# An antibody Fv against the N-terminal helix of a DUF3253 protein

The binder covers a mostly helical surface near the N-terminus of a DUF3253 domain-containing protein from Pseudomonadota. The surface is polar and charged at one end and more hydrophobic at the other. All structures and binding effects described here come from computation, not experiment.

Target sequence: MTSTRYVERILELLAQRDSGKPICPSEVLPVEERKDKVKMEEVREAARGLERKGEIEITQKGRAVDPKSIKGPIRLRLKK

Starting Fv: VH: QVQLQQPGAELVKPGASVKLSCKASGYTLTGAWIHWVKQRPGRGLEWIGRIITGGVFIKYNEKFKSKATLTVDKPSSTAYMQLSSLTSEDSAVYYCARLLVSGDFVLDYWGQGTTVTVSS VL: QAVVTQESALTTSPGETVTLTCRSSTGAITDDNLPNWVQEKPDHLFTGLIGGTSYRFPGVPARFSGSLIGNKAALTITGAQTEDEAIYFCALLTDEYTVFGGGTKLTVL

Modelled complex:
Amino acid sequence: MTSTRYVERILELLAQRDSGKPICPSEVLPVEERKDKVKMEEVREAARGLERKGEIEITQKGRAVDPKSIKGPIRLRLKK
Amino acid sequence: QVQLQQPGAELVKPGASVKLSCKASGYTLTGAWIHWVKQRPGRGLEWIGRIITGGVFIKYNEKFKSKATLTVDKPSSTAYMQLSSLTSEDSAVYYCARLLVSGDFVLDYWGQGTTVTVSS
Amino acid sequence: QAVVTQESALTTSPGETVTLTCRSSTGAITDDNLPNWVQEKPDHLFTGLIGGTSYRFPGVPARFSGSLIGNKAALTITGAQTEDEAIYFCALLTDEYTVFGGGTKLTVL
Repeated sequence: MTSTRYVERILELLAQRDSGKPICPSEVLPVEERKDKVKMEEVREAARGLERKGEIEITQKGRAVDPKSIKGPIRLRLKK
Repeated sequence: QVQLQQPGAELVKPGASVKLSCKASGYTLTGAWIHWVKQRPGRGLEWIGRIITGGVFIKYNEKFKSKATLTVDKPSSTAYMQLSSLTSEDSAVYYCARLLVSGDFVLDYWGQGTTVTVSS
Repeated sequence: QAVVTQESALTTSPGETVTLTCRSSTGAITDDNLPNWVQEKPDHLFTGLIGGTSYRFPGVPARFSGSLIGNKAALTITGAQTEDEAIYFCALLTDEYTVFGGGTKLTVL
């Protein structure tokens, strides 16, 4: 499931972020929800959907990565 | 209170272009979407597209992709829509509206609309 | 792309409860469609009332409420007033597009 709310929150947060700086996926959720693994995976799926459309990049340690092959923490940023 | 200011009327000739403005007064539009909507008598509302403040994300209704161009001038807090190659089908009232994401996605403030009349 | 359908007209009286509905051609309306309700009063005066199904924009009178009823989005006016005579548009939002319904003309007699 790709949540329209999570997609829109990602875009809003990125548009607010100065000079194209990245966000963490957890920033999409209220602090009390960030431990919810189901919701966090829904946020990551929304991010993957946006990346497939070419609207954002998913990065790890500042580098764009293939989302299908990564494990561990990721960041989201505007396309360069 | 936040207001979206639009000029009241534009009279233009067929084949010309017009650039409509939507100025936020007393407020910065940081992180908000500005939507553009067309209204013709008896036709309801047609969504043209949206642009986020700062201009980094833009979406268009496919019907309007070759007709409308959306931009934002961040220093003046003004969104613009340019309509090209005008025909009588473009005669309508055009609104800008703000989508408040933090208010659970409400189209809260609307401009008063600009009446575009395409006449030879 | 969805076609959004609303009643073309409804009539109510002051003090009565009236419910306007909004239906999508693509299926049941859910919270993720972010149903919106917008009021148009004479001379193109548009005001947002409801977003995200049931979020009432600050300053909108408490008699206005939004909900999901069955497969539809609904705007309920509890204790309608004469100034509520207006056209009410439903809108559904996605990350790619927004679709408006045809509008419901509410008459308050």

Residues are numbered sequentially along each chain, without an antibody numbering scheme. Binder residues are labelled heavy or light.

At the start, the light chain meets target Ser3, Thr4 and Arg5. The heavy chain follows the helix from Arg5 through Glu8, Leu11 and Ala15 to Gln16. Beside the helix, target Lys53 and Glu55 form salt bridges with the binder, and Leu78 extends the hydrophobic patch. Each mutant is built on and compared with the working design, the best one so far.

## Along the helix

Heavy G31D is predicted to be harmless but no improvement, so it is not kept. Like the glycine, the aspartate in CDR-H1 only grazes target Glu12 and Gln16. Heavy Val56 loses its contact with target Ala15, at no evident cost.

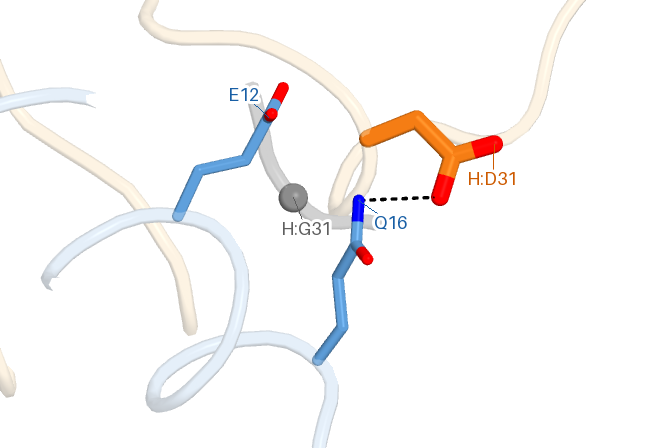
Heavy G31D near target Glu12 and Gln16, with the old side chain in gray, the new one in orange and target residues in blue. Only one of the repeated predictions is pictured each time, with dashes for its possible hydrogen bonds; the text goes by what most predictions agree on, which may be fewer bonds.

Heavy R50N is expected to give a weaker binder. The arginine in CDR-H2 forms a salt bridge with target Glu8, and the mutant cannot be placed reliably on the target. Asparagine is shorter and neutral, so it probably cannot replace that pairing.

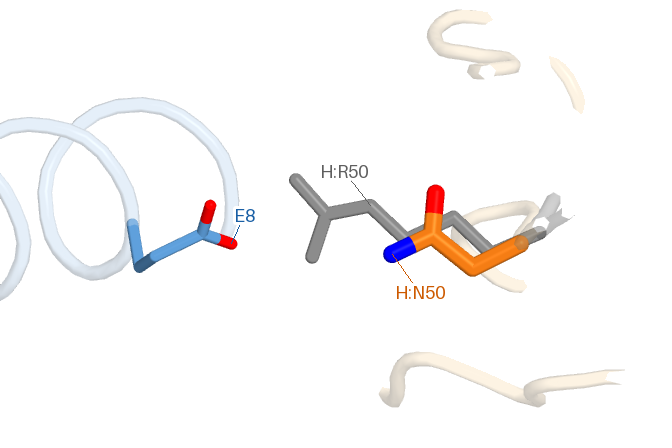
Heavy R50N and target Glu8.

Light L34Y scores far below the working design. The leucine in CDR-L1 rests against target Arg5, and with tyrosine the model finds no convincing arrangement of the complex. The larger, rigid ring may not fit beside the arginine.

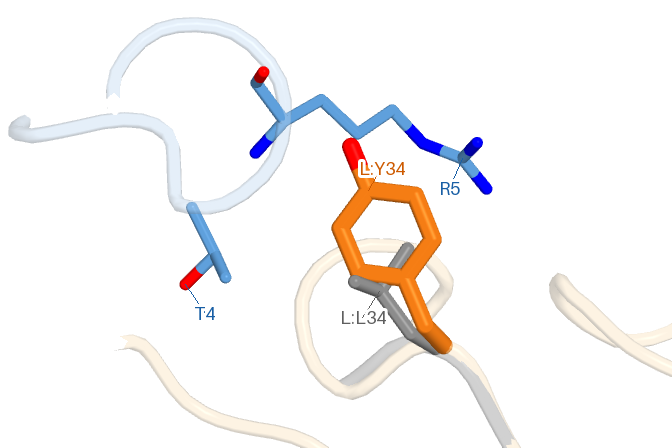
Light L34Y, laid onto the earlier design's pose, with target Thr4 and Arg5.

Heavy F105I is predicted to be helpful and becomes the working design. Isoleucine in CDR-H3 lies against target Arg5 and Glu8, as phenylalanine did. Heavy Val101 now reaches Glu8 and light Asp31 gains a salt bridge to Arg5, while heavy Phe57 loses contact with Ala15 and light Asp32 stops packing against Ser3. The smaller side chain may let its neighbours settle more closely around the two charged residues.

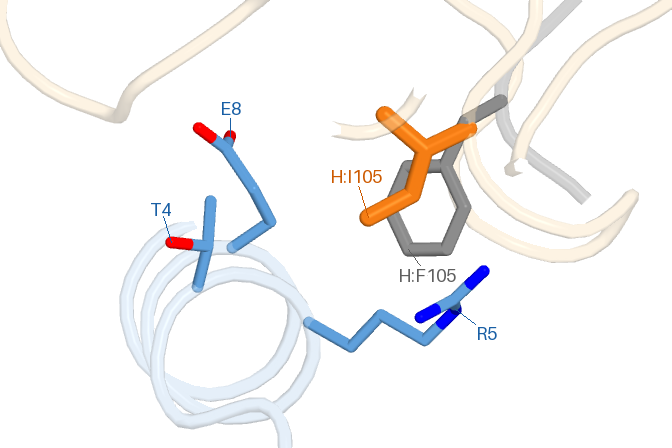
Heavy F105I with target Thr4, Arg5 and Glu8.

Heavy F57L is expected to be a much weaker binder. The CDR-H2 phenylalanine covers target Leu11 and Leu78, and the leucine mutant has no trustworthy pose. Hydrophobicity alone seems insufficient here, perhaps because it takes a broad ring to span both leucines.

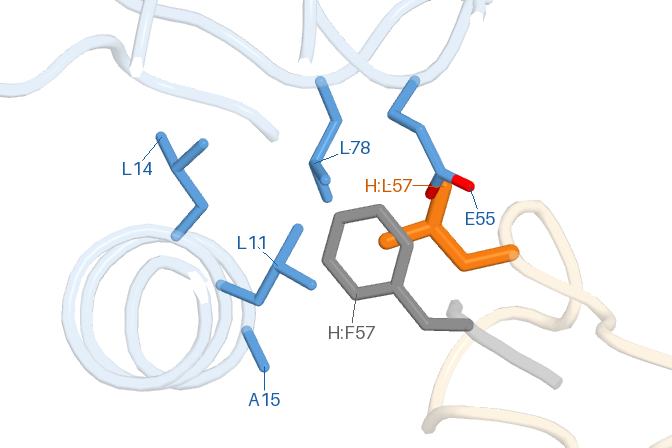
Heavy F57L with target Leu11, Leu14, Ala15, Glu55 and Leu78.

## The start of the helix and the rim around Arg5

Light D32S is predicted to be very harmful. The CDR-L1 aspartate hydrogen-bonds to target Thr2 and Thr4 and to the backbone of Ser3 and Thr4, whereas the serine mutant's placement is uncertain. A carboxylate suits the exposed backbone NH groups at the start of a helix, and a short, neutral hydroxyl probably cannot serve so many partners.

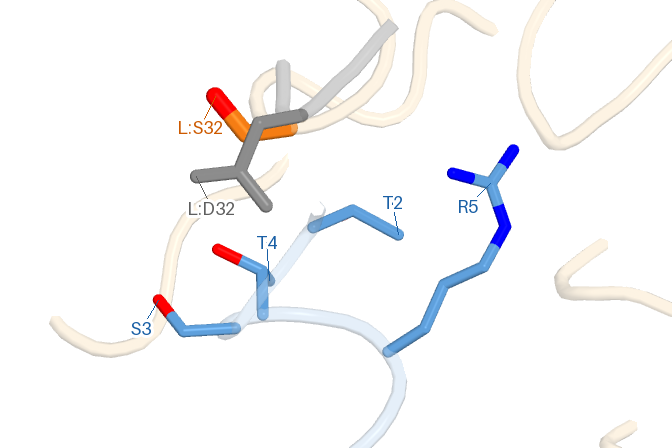
Light D32S, laid onto the earlier design's pose, with target Thr2, Ser3, Thr4 and Arg5.

Light T53F scores below the working design. Both side chains at this CDR-L2 position only brush target Arg5, but the surroundings shift. Light Asp32 loses hydrogen bonds to Thr4, and light Gly52 loses its backbone bond to Arg5. A new backbone bond from light Asp31 to Thr4 and packing of heavy Thr30 against Gln16 apparently do not compensate.

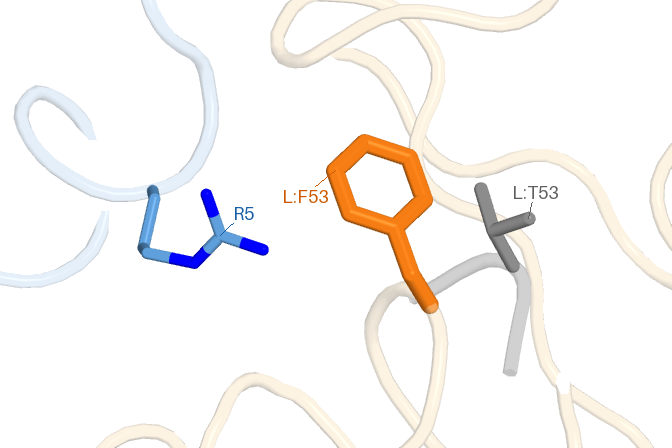
Light T53F beside target Arg5.

With light D32L, the Fv is expected to bind much more weakly. Leucine trades the aspartate's hydrogen bonds for a contact with target Met1. The salt bridge from light Asp31 to Arg5 also goes, as do the contacts of heavy Val56 with Ala15 and heavy Val101 with Glu8. Together with the serine result, this points to a need for the carboxylate itself.

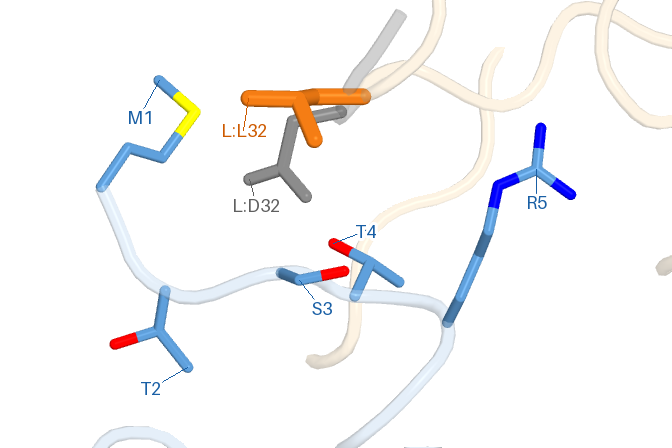
Light D32L with target Met1 through Arg5.

Light G52T falls far below the working design in the prediction. This CDR-L2 glycine hydrogen-bonds to target Arg5 through its backbone, and the mutant yields no dependable complex. A branched side chain may crowd the arginine or distort the loop.

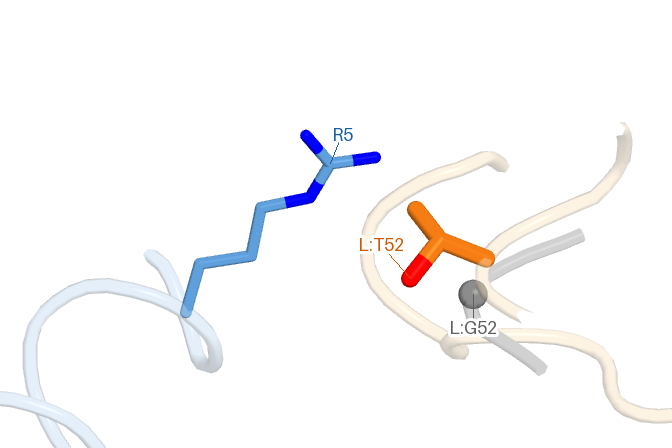
Light G52T beside target Arg5.

Heavy V101L is predicted to be harmful. Valine in CDR-H3 touches target Glu8, Arg9 and Glu12, while leucine keeps only the glutamates. Heavy Phe57 regains Ala15 and light Asp32 packs against Ser3 again, but the lost Arg9 contact may matter more.

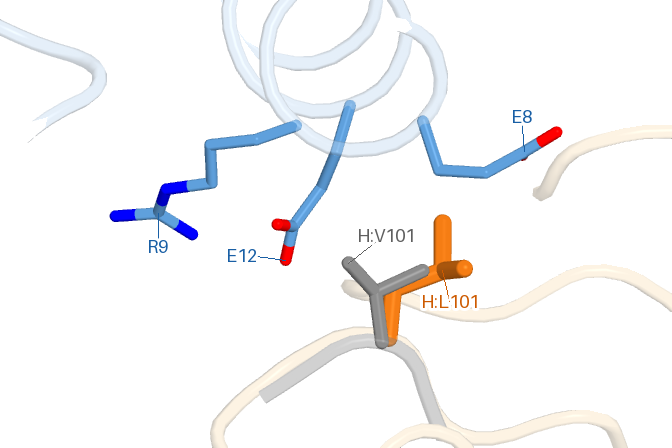
Heavy V101L with target Glu8, Arg9 and Glu12.

Light G52L is expected to be a far weaker binder. As with threonine, no reliable pose replaces the one in which glycine bonds to target Arg5. Since a small polar residue and a larger nonpolar one both fare badly, the position probably needs glycine's size or backbone freedom.

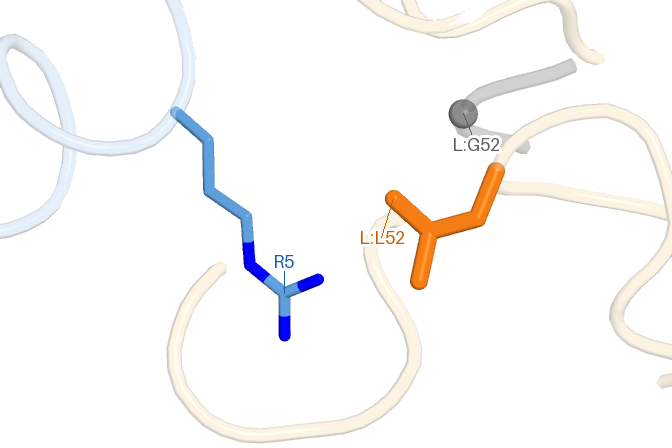
Light G52L beside target Arg5.

Light T53W scores far below the working design. Tryptophan makes no more contact with target Arg5 than threonine does. Light Asp32 again loses hydrogen bonds to Thr4, and heavy Val56 leaves Ala15, although light Asp31 and heavy Ile105 gain contacts with Thr4 and light Asp32 with Met1. Both aromatic changes at this position seem to disturb the bonding at the start of the helix.

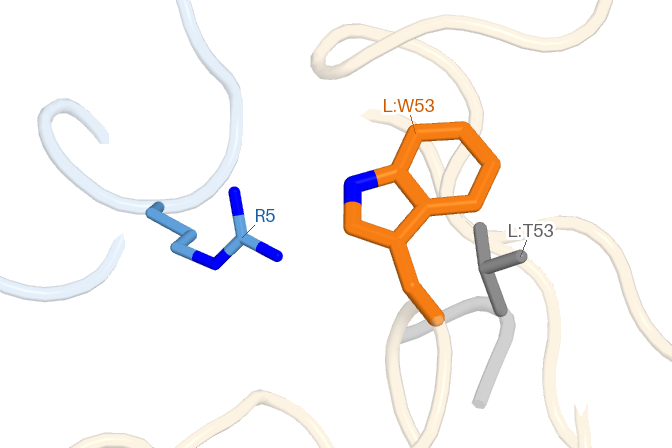
Light T53W beside target Arg5.

## The flanks and centre of the site

Light D95S is expected to be a stronger binder and is carried forward alongside heavy F105I. The CDR-L3 aspartate packs against target Val7 and forms a salt bridge with Lys53, whereas serine only skims Thr4, Val7, Glu8 and Lys53. These contacts do not explain the gain. One possibility is that removing a negative charge near target Glu8 and light Glu96 eases repulsion.

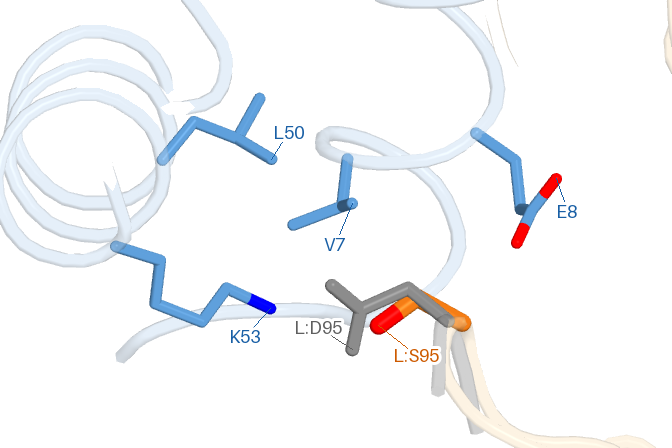
Light D95S with target Val7, Glu8, Leu50 and Lys53.

Light D31W is predicted to be strongly harmful. The CDR-L1 aspartate forms a salt bridge with target Arg5, and the model cannot settle on a pose with tryptophan. The change removes a complementary charge and adds bulk, either of which could be responsible.

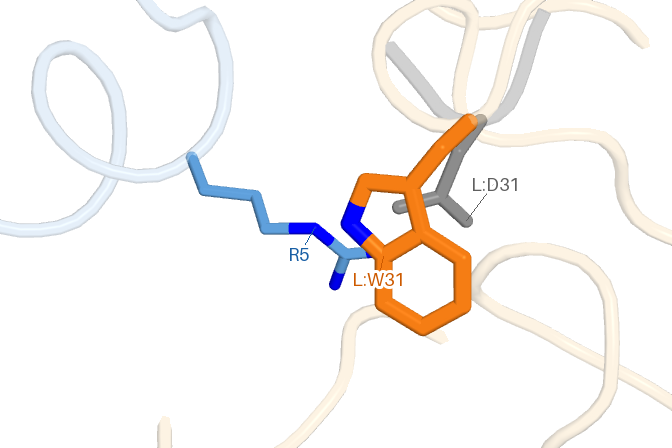
Light D31W beside target Arg5.

Heavy I52Q scores far below the working design. Glutamine in CDR-H2 still touches target Ala15, as isoleucine does, and light Ser95 gains packing against Val7. However, heavy Trp33 loses its hydrogen bond to Glu8, and heavy Val101 comes away from Glu8 and Arg9. A flexible polar residue may support this part of the interface less well than a compact hydrophobic one.

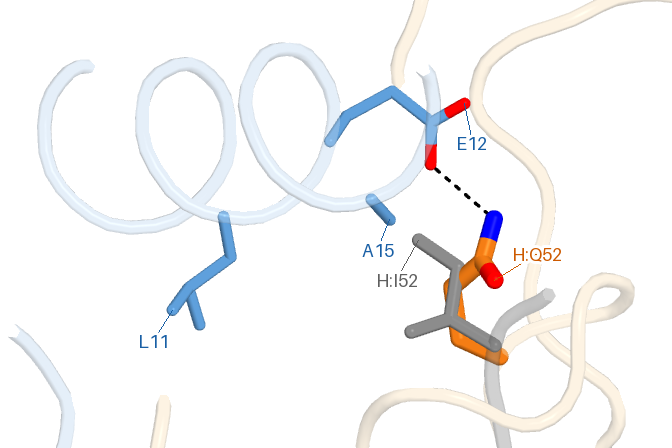
Heavy I52Q with target Leu11, Glu12 and Ala15.

Heavy T53R leaves predicted binding about the same and is not kept. The CDR-H2 threonine hardly reaches target Ala15. Arginine packs against it, hydrogen-bonds to the backbone of Ala15 and Arg17, and forms a salt bridge with Asp18. At this edge of the site, the cost of ordering and desolvating a long side chain may cancel the extra bonds.

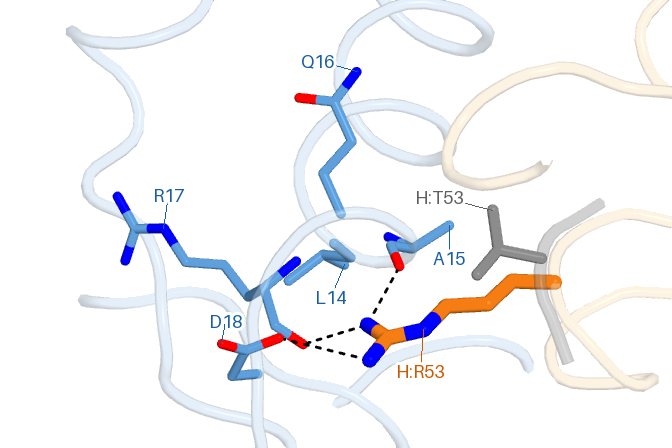
Heavy T53R with target Leu14 through Asp18.

Heavy V101F is predicted to be helpful and joins the working design. Where valine lies against target Glu8, Arg9 and Glu12, phenylalanine contacts Met1, Arg5 and Arg9 and bonds to Glu12 through its backbone. Flat rings pair well with arginine side chains, which may explain why this change helps while leucine, which loses Arg9, does not.

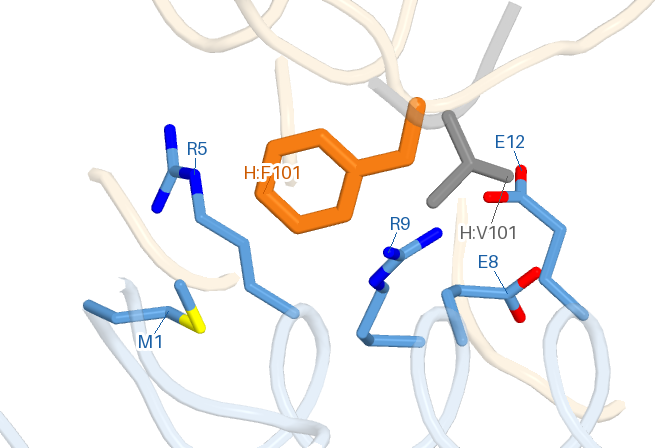
Heavy V101F with target Met1, Arg5, Glu8, Arg9 and Glu12.

## The resulting interface

The best design combines heavy V101F/F105I with light D95S. It is expected to be a much stronger binder than the starting Fv, and its interface is modelled with confidence. In this complex, light Ser95 hydrogen-bonds to target Lys53.

Final Fv: VH: QVQLQQPGAELVKPGASVKLSCKASGYTLTGAWIHWVKQRPGRGLEWIGRIITGGVFIKYNEKFKSKATLTVDKPSSTAYMQLSSLTSEDSAVYYCARLLFSGDIVLDYWGQGTTVTVSS VL: QAVVTQESALTTSPGETVTLTCRSSTGAITDDNLPNWVQEKPDHLFTGLIGGTSYRFPGVPARFSGSLIGNKAALTITGAQTEDEAIYFCALLTSEYTVFGGGTKLTVL

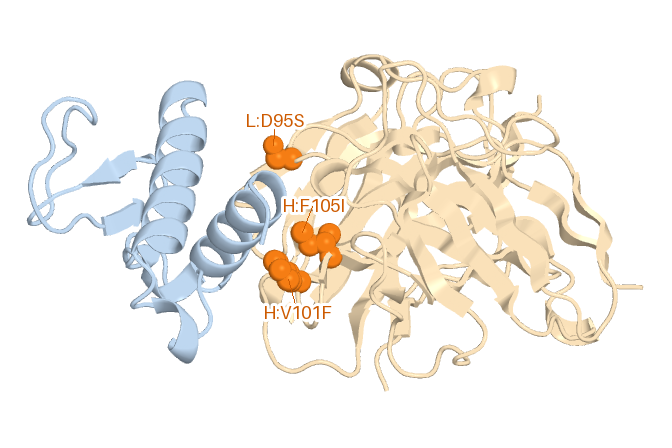
The whole final complex, with the target in pale blue, the binder in pale orange and the side chains that differ from the start as orange spheres.

## What this target wants from a binder

At the start of the helix, the predictions favor an aspartate at light 32 to bond with target Thr2, Ser3 and Thr4. Around target Arg5, they favor aspartate at light 31, leucine at light 34, glycine at light 52 and isoleucine at heavy 105. Heavy Asp104 adds another salt bridge there, although it is never varied. At heavy 101, the preferred side chain is an aromatic ring that reaches both Arg5 and Arg9.

Further along, the predictions favor arginine at heavy 50 for target Glu8, a compact hydrophobe at heavy 52 for Ala15, and phenylalanine at heavy 57 over Leu11 and Leu78. Near target Lys53, a small neutral residue at light 95 is preferred to aspartate.

The changes to avoid are added bulk at light 31, 34, 52 and 53, loss of the charges that meet the helix start, Arg5 and Glu8, and leucine at heavy 57 or 101. The charged residues tried at the far edge, heavy 31 and 53, bring no predicted gain.